# Substitutions in a minibinder against flavin reductase

The target was a flavin reductase from Micromonosporaceae.

Target sequence: MSGSRSHIPSRPLWYCHSCPGVPWPCPPARASLLAEYADDRTALAVYLGSNLYEALADLHRLRPNPGPDAAAVFARFLAWAVPPRAPYWPEGEPSRNQRP

Starting binder sequence: MWKKELKKYIKKAIKELKKGHKALKELEEIAAILTTEGHYDPEARELFIKFGKFLLKVLKVKKNNKKDILKDVKNADPKEIIKELEEILKEIN

Predicted starting complex, target first:
Amino acid sequence: MSGSRSHIPSRPLWYCHSCPGVPWPCPPARASLLAEYADDRTALAVYLGSNLYEALADLHRLRPNPGPDAAAVFARFLAWAVPPRAPYWPEGEPSRNQRP
Amino acid sequence: MWKKELKKYIKKAIKELKKGHKALKELEEIAAILTTEGHYDPEARELFIKFGKFLLKVLKVKKNNKKDILKDVKNADPKEIIKELEEILKEIN
């Protein structure tokens, strides 16, 4: 384990560099990123998206059959940062027309 | 429904970039739509992954220094950003 205090991903398995056996983003990385991007959560989402692309490519290369579960890895990278909204009902729902 | 809104912001971003403006708000809306809908729709999830790939390509960002991608996008060549946005737009039906 490196002596770095940074909780950055260790490729190609995408475990936390500083937390043995813990998938990135580990809890300290999540807390640190939320604090760092407190005023710009879209920038956080974009950063996590770039890591998501690289992680899916790495994980697919390591085990192509079956490849990684893209929905699960998406949620792992993004759900704590950009939580899913309440499910959208397609018809008859009173809150259906909410738009920013 | 999210596809219409996504196309709207992509087209707006392209228009603003061609005028020499910064399209940061439009890029933020694109990212927000794709992250929100990517929880539910595999097509949105795939487009979000491509969005991340294209931003890495345009910025030539080192893997360890990606934390300021949106800031760096506004300093990037707008013609390259337009090309990537046009590619995403072509993939939306």

Nothing was measured in a lab: every structure and outcome here was a computed prediction.

## Step 1: Thr35 to Met and Lys67 to Tyr

Thr35, in the binder's second helix, rested against target Val82. Binder Lys67, in a loop, lay against target Tyr47, formed a salt bridge with Glu36 and hydrogen-bonded through its backbone to Tyr37. Per the model, substituting Met and Tyr probably impaired recognition severely.

Met35 reached target Ala45 and Leu78, Tyr67 found no stable partner, and the binder shifted. Either the added bulk or the lost loop contacts could have been responsible.

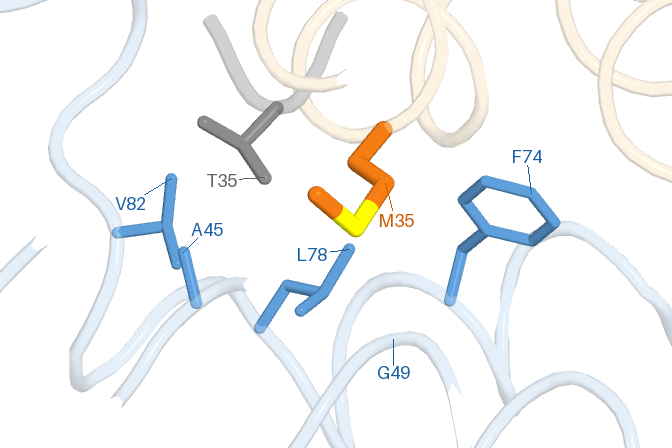
Thr35 to Met, with the old side chain in gray, the new in orange, and target residues including Ala45, Leu78 and Val82 in blue. Throughout, dashed lines are the polar contacts of just the one model drawn; the text goes by what most predictions agree on, which may be fewer bonds.

## Step 2: Thr35 to Ile

Binder Thr35, the neighbor of target Val82, was next changed alone. Ile was expected to weaken binding greatly.

It kept Val82 and added target Ala45, while binder Phe48 lost target Leu52. Ile is branched like Thr but larger, so I suspected crowding.

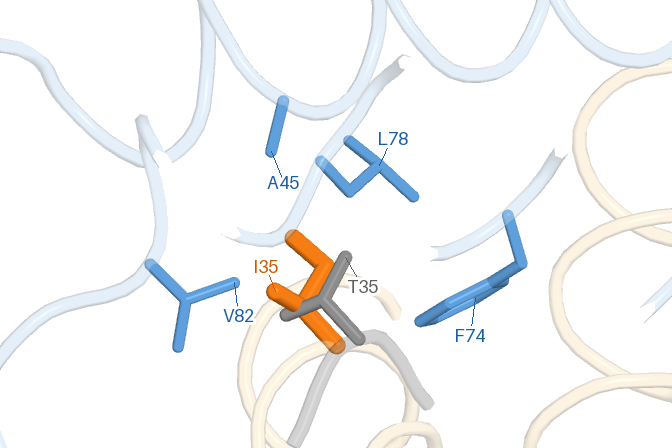
Thr35 to Ile, beside target Ala45, Phe74, Leu78 and Val82.

## Step 3: Gly38 to Tyr

Gly38, in the binder's second helix, only grazed target Phe74. As I read the prediction, Tyr here was a large loss for binding.

The ring lay against target Phe74 and Leu78 and hydrogen-bonded to the Leu78 backbone. However, the binder moved, and its His39 lost target Phe74. Making room for the ring apparently disrupted the existing fit.

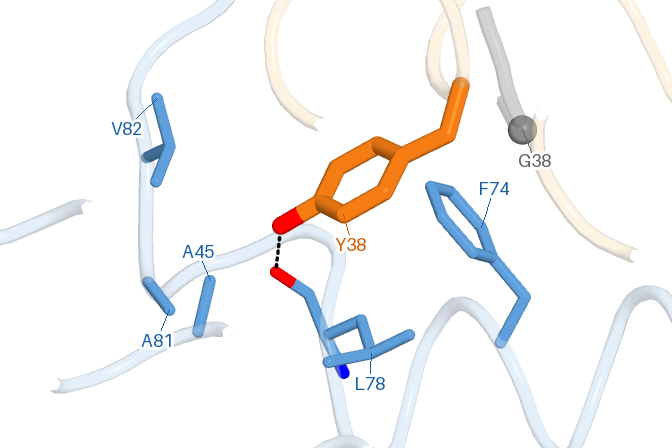
Gly38 to Tyr, near target Phe74, Leu78 and Val82.

## Step 4: Glu28 to Pro

Binder Glu28, earlier in that helix, touched target Thr42 and sat near the like-charged Asp40. With Pro, predicted affinity fell far below that of the current lead, still the starting design.

Pro28 kept Thr42, but the binder shifted and its His39 again lost target Phe74. Proline lacks the backbone amide hydrogen a helix uses, and distortion may have outweighed any relief of repulsion.

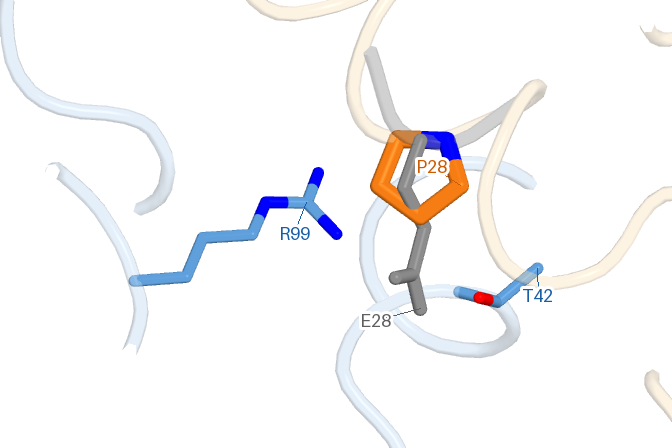
Glu28 to Pro, with target Thr42 and Arg99 and the old binder superimposed on the new pose.

## Step 5: Thr35 to Ala

This step trimmed binder Thr35, against target Val82, to Ala. The predicted call was enhanced binding, and the variant became the current lead.

Ala35 still touched Val82, and binder His39 gained target Leu78. Given the results with Ile and Met, a small side chain probably let the helix settle more snugly.

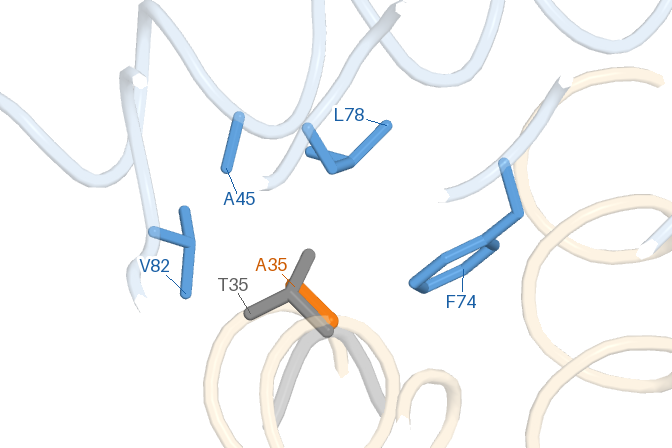
Thr35 to Ala, beside target Ala45, Phe74, Leu78 and Val82.

## Step 6: Glu46 to Ala and Leu70 to Arg

Glu46, in the binder's third helix, brushed target Ala70, while Leu70, in its fourth, leaned on target Val46. According to the model, substituting Ala and Arg probably impaired recognition.

Neither new residue held a contact, and binder Lys66 lost target Tyr47, its hydrogen bond to Asn51 and its salt bridge with Glu54. Trading a hydrophobic contact for a charge may have unsettled the adjoining loop, though neither substitution was tested alone.

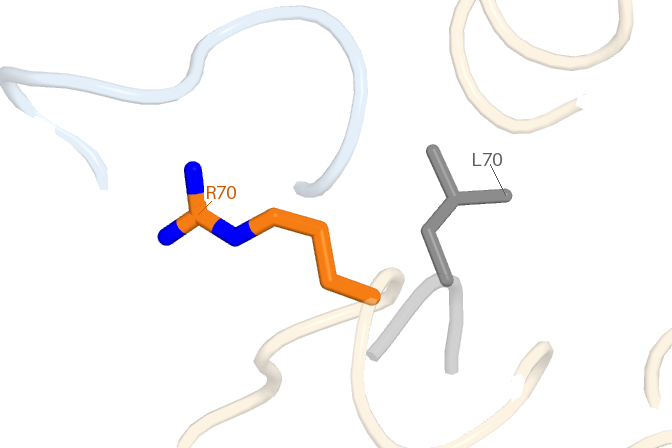
Leu70 to Arg, with the old binder superimposed on the new pose and no target residue near enough to draw.

## Step 7: His39 to Trp and Lys67 to Asn

Binder His39 nestled among target Phe74, Leu78, Ala79 and Pro84 and hydrogen-bonded to the Val82 backbone. Binder Lys67 held target Glu36, Tyr37 and Tyr47. The change to Trp and Asn was expected to weaken binding sharply.

Trp39 touched target Phe74, Ala75 and Ala79 without the hydrogen bond, Asn67 merely skimmed Tyr37, and the binder moved. Two polar anchors went together, so either could have explained the loss.

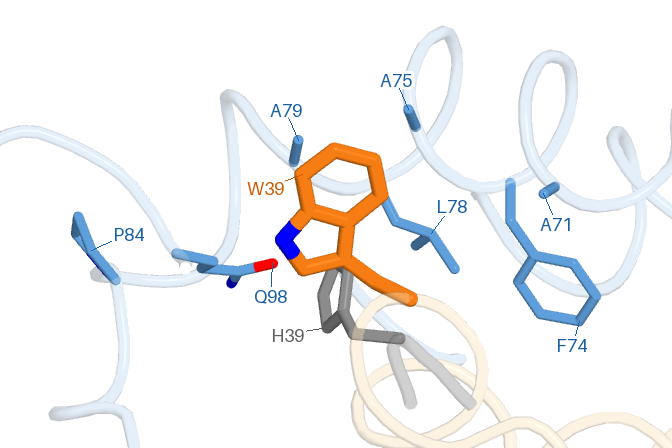
His39 to Trp, among target Phe74, Ala75, Leu78, Ala79 and Pro84.

## Step 8: Ile49 to Phe and Lys53 to Leu

In the binder's third helix, Ile49 contacted target Leu52, Tyr53 and Leu56, and Lys53 lay along target Tyr53. To my eye, Phe and Leu together were a heavy loss for predicted binding.

Leu53 kept the tyrosine, while Phe49 met target Leu56 and Ala70. The binder shifted, and its His39 lost the hydrogen bond to target Val82. The larger ring may have levered it out of place, but Leu53 could also have contributed.

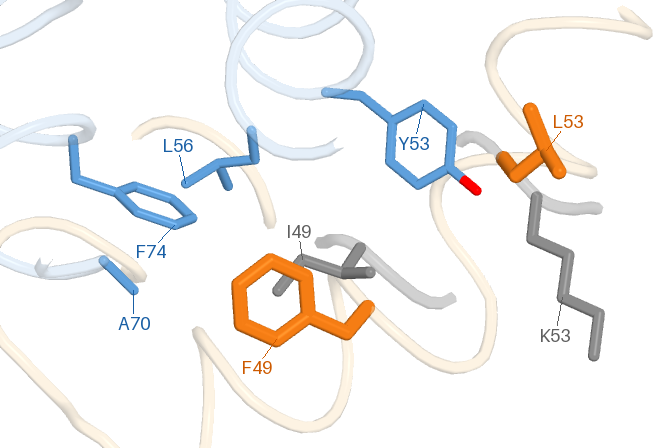
Ile49 to Phe and Lys53 to Leu, with target Tyr53, Leu56, Ala70 and Phe74 and the old binder superimposed on the new pose.

## Step 9: Gly52 to Ile

Gly52, also in the binder's third helix, scarcely reached target Gly49, Ser50 and Tyr53. For the Ile variant, predicted affinity rose, making it the current lead.

Ile52 fitted against target Val46, Gly49 and Ser50, although binder Ile49 lost target Leu52 and binder Leu56 lost target Glu54. Two facing glycines had probably left a hollow that a hydrophobic side chain could fill.

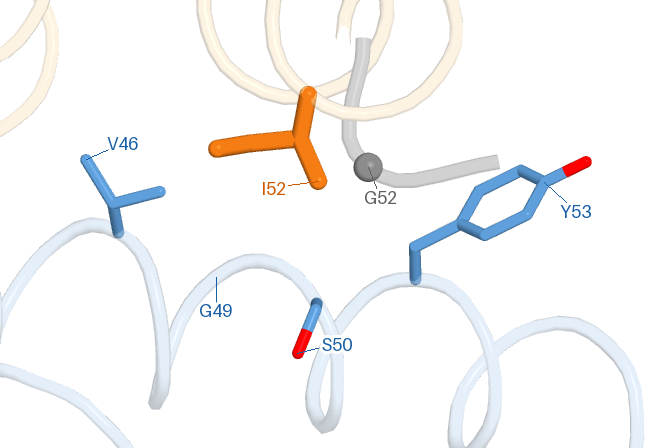
Gly52 to Ile, facing target Val46, Gly49, Ser50 and Tyr53.

## Step 10: Leu34 to Phe

Next came Phe in place of binder Leu34, a second-helix residue in glancing contact with target Phe74. The prediction was reduced binding.

Phe34 touched Phe74 just as lightly, so the contacts did not explain the drop.

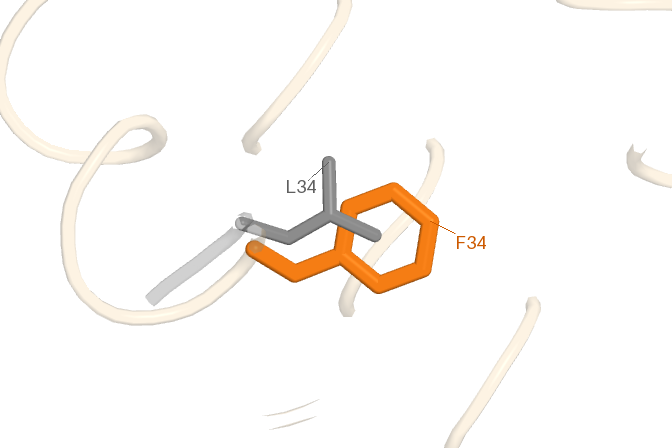
Leu34 to Phe, with no target residue near enough to draw.

## Step 11: Glu5 to Asp

Glu5, in the binder's first helix, had no lasting target contact. Per the model, Asp probably left recognition intact.

Asp5 made none either, consistent with a conservative change outside the interface. It was not carried forward.

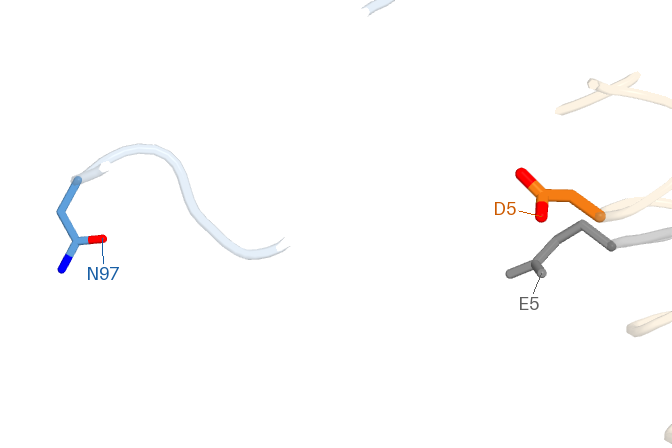
Glu5 to Asp, with target Asn97.

## Step 12: Lys53 to Gln and Leu56 to Trp

Binder Lys53 touched target Tyr53, and binder Leu56 touched target Ser50 and Tyr53. Substituting Gln and Trp was expected to weaken binding greatly.

Those contacts survived, and Trp56 even added target Glu54 and a hydrogen bond to Ser50. The contacts offered no explanation, although both variants that removed binder Lys53 fared badly.

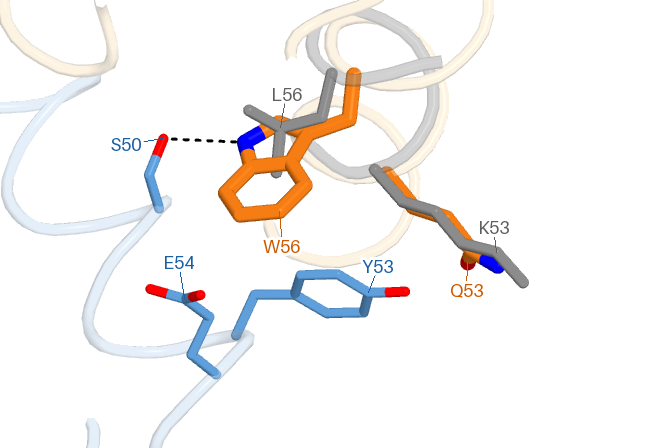
Lys53 to Gln and Leu56 to Trp, against target Ser50, Tyr53 and Glu54.

## Step 13: Glu37 to Phe and Phe48 to Leu

Binder Glu37 formed a salt bridge with target Arg85, and binder Phe48 sat among target Gly49, Leu52, Phe74 and Leu78. I read the modelled pair of substitutions as a loss for binding.

Phe37 touched target Trp89 instead, and Leu48 hardly reached Phe74 and Leu78. The broken bridge, the underfilled hydrophobic patch, or both were plausible causes.

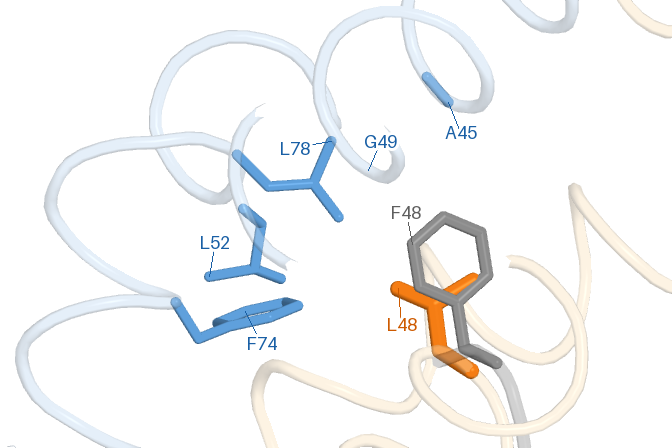
Phe48 to Leu, among target Gly49, Leu52, Phe74 and Leu78.

## Step 14: Met1 to Ser and Asp68 to Asn

Neither the binder's terminal Met1 nor its loop residue Asp68 contacted the target consistently. With Ser and Asn, computed affinity rose, and this became the current lead.

The new residues made no stable contacts either, leaving the gain unexplained and attributable only to the pair.

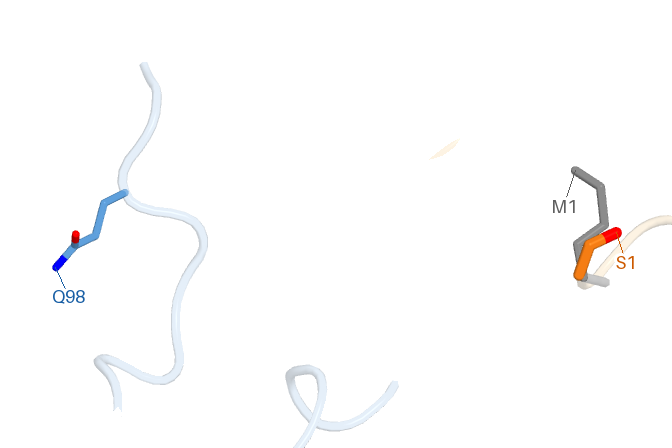
Met1 to Ser, with target Gln98.

## Step 15: Thr36 to Val

Here Val replaced binder Thr36, which lay against target Arg85. The predicted call was essentially unchanged binding, and the current lead stayed.

Val36 only brushed target Val82 and Arg85. The side chains are similar in shape, and the hydroxyl seemed dispensable.

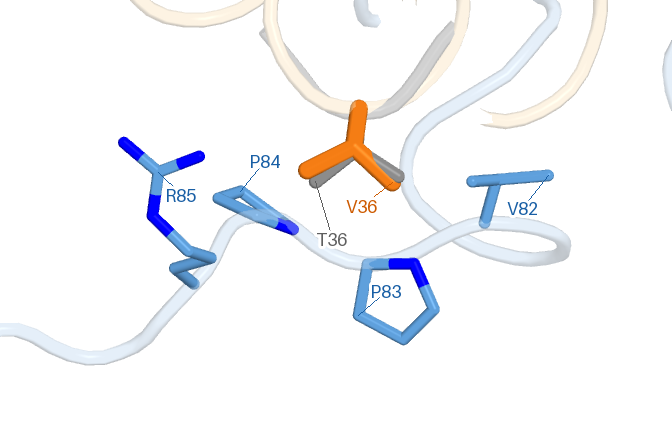
Thr36 to Val, beside target Val82, Pro83, Pro84 and Arg85.

## Step 16: Ala35 to Lys and Glu37 to Asp

Binder Ala35 touched target Val82, and binder Glu37 paired with target Arg85. By the model's account, Lys and Asp probably impaired recognition.

Lys35 reached target Ala45, as Met and Ile had, while the shorter Asp37 lost the salt bridge. Crowding and insufficient reach could each have contributed.

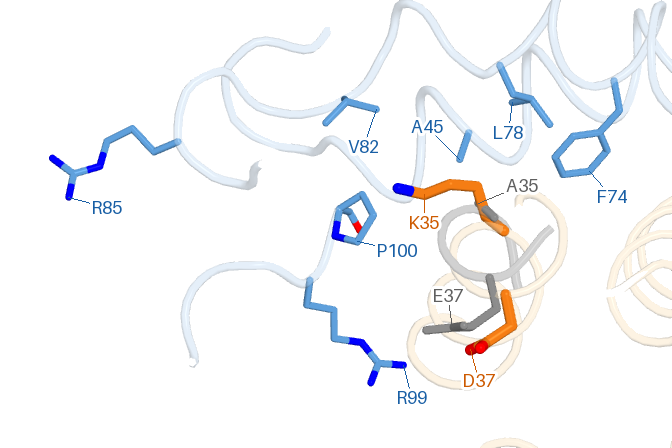
Ala35 to Lys and Glu37 to Asp, with target residues including Ala45, Val82 and Arg85.

## Step 17: Lys71 to Arg

Lys71, in the binder's fourth helix, made marginal contact with target Asp40. Arg was expected to leave binding about as it was.

Arg71 found no regular partner, suggesting a peripheral position, and was not kept.

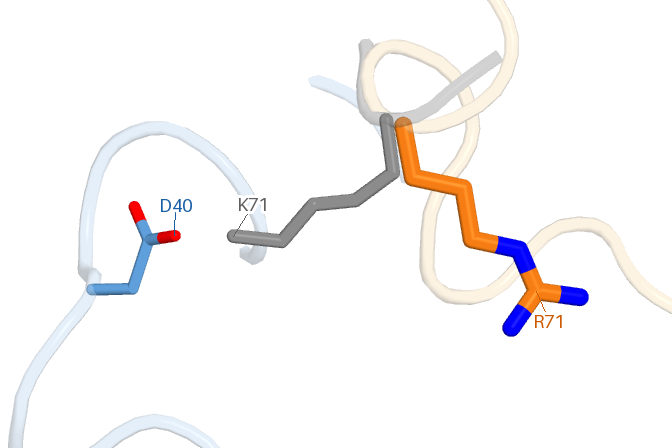
Lys71 to Arg, with target Asp40.

## The final design and what this target wants

The best design came from step 14 and carried Met1 to Ser, Thr35 to Ala, Gly52 to Ile and Asp68 to Asn. Its predicted binding was far better than the starting design's, with a confidently modelled interface.

Final binder sequence: SWKKELKKYIKKAIKELKKGHKALKELEEIAAILATEGHYDPEARELFIKFIKFLLKVLKVKKNNKKNILKDVKNADPKEIIKELEEILKEIN

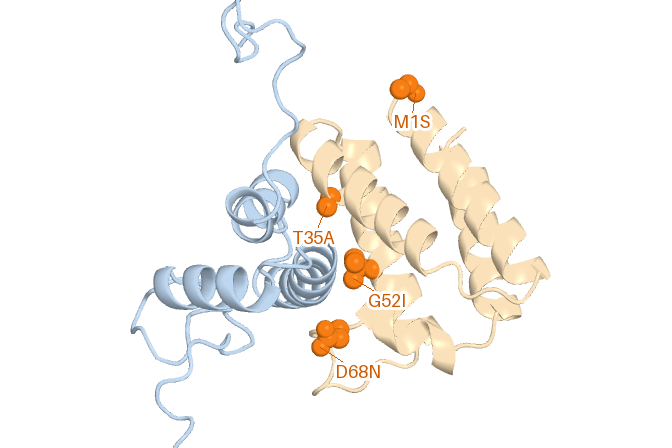
The final complex, with the target pale blue, the binder pale orange and side chains that differ from the start as orange spheres.

The predictions favored a small residue at binder position 35, against target Val82, and a hydrophobic Ile at 52, over target Val46, Gly49 and Ser50. Single substitutions supported both. Binder Ser1 and Asn68 helped as a pair, for no visible reason.

Other preferences rested on contacts and paired substitutions, so were less certain. They favored keeping binder Phe48 and His39 on target Phe74 and Leu78, with the histidine's hydrogen bond to Val82, and aliphatic residues at binder 49 and 56 alongside Lys53. Long charged side chains supplied the salt bridges: binder Glu37 to target Arg85, binder Lys66 to target Glu54, and binder Lys67 to target Glu36.

In the binder's second helix, the predictions argued against Pro at 28, Phe at 34, bulk at 35 and Tyr at 38. Extra contacts often accompanied weaker predicted binding, and every variant that displaced the binder fared far worse.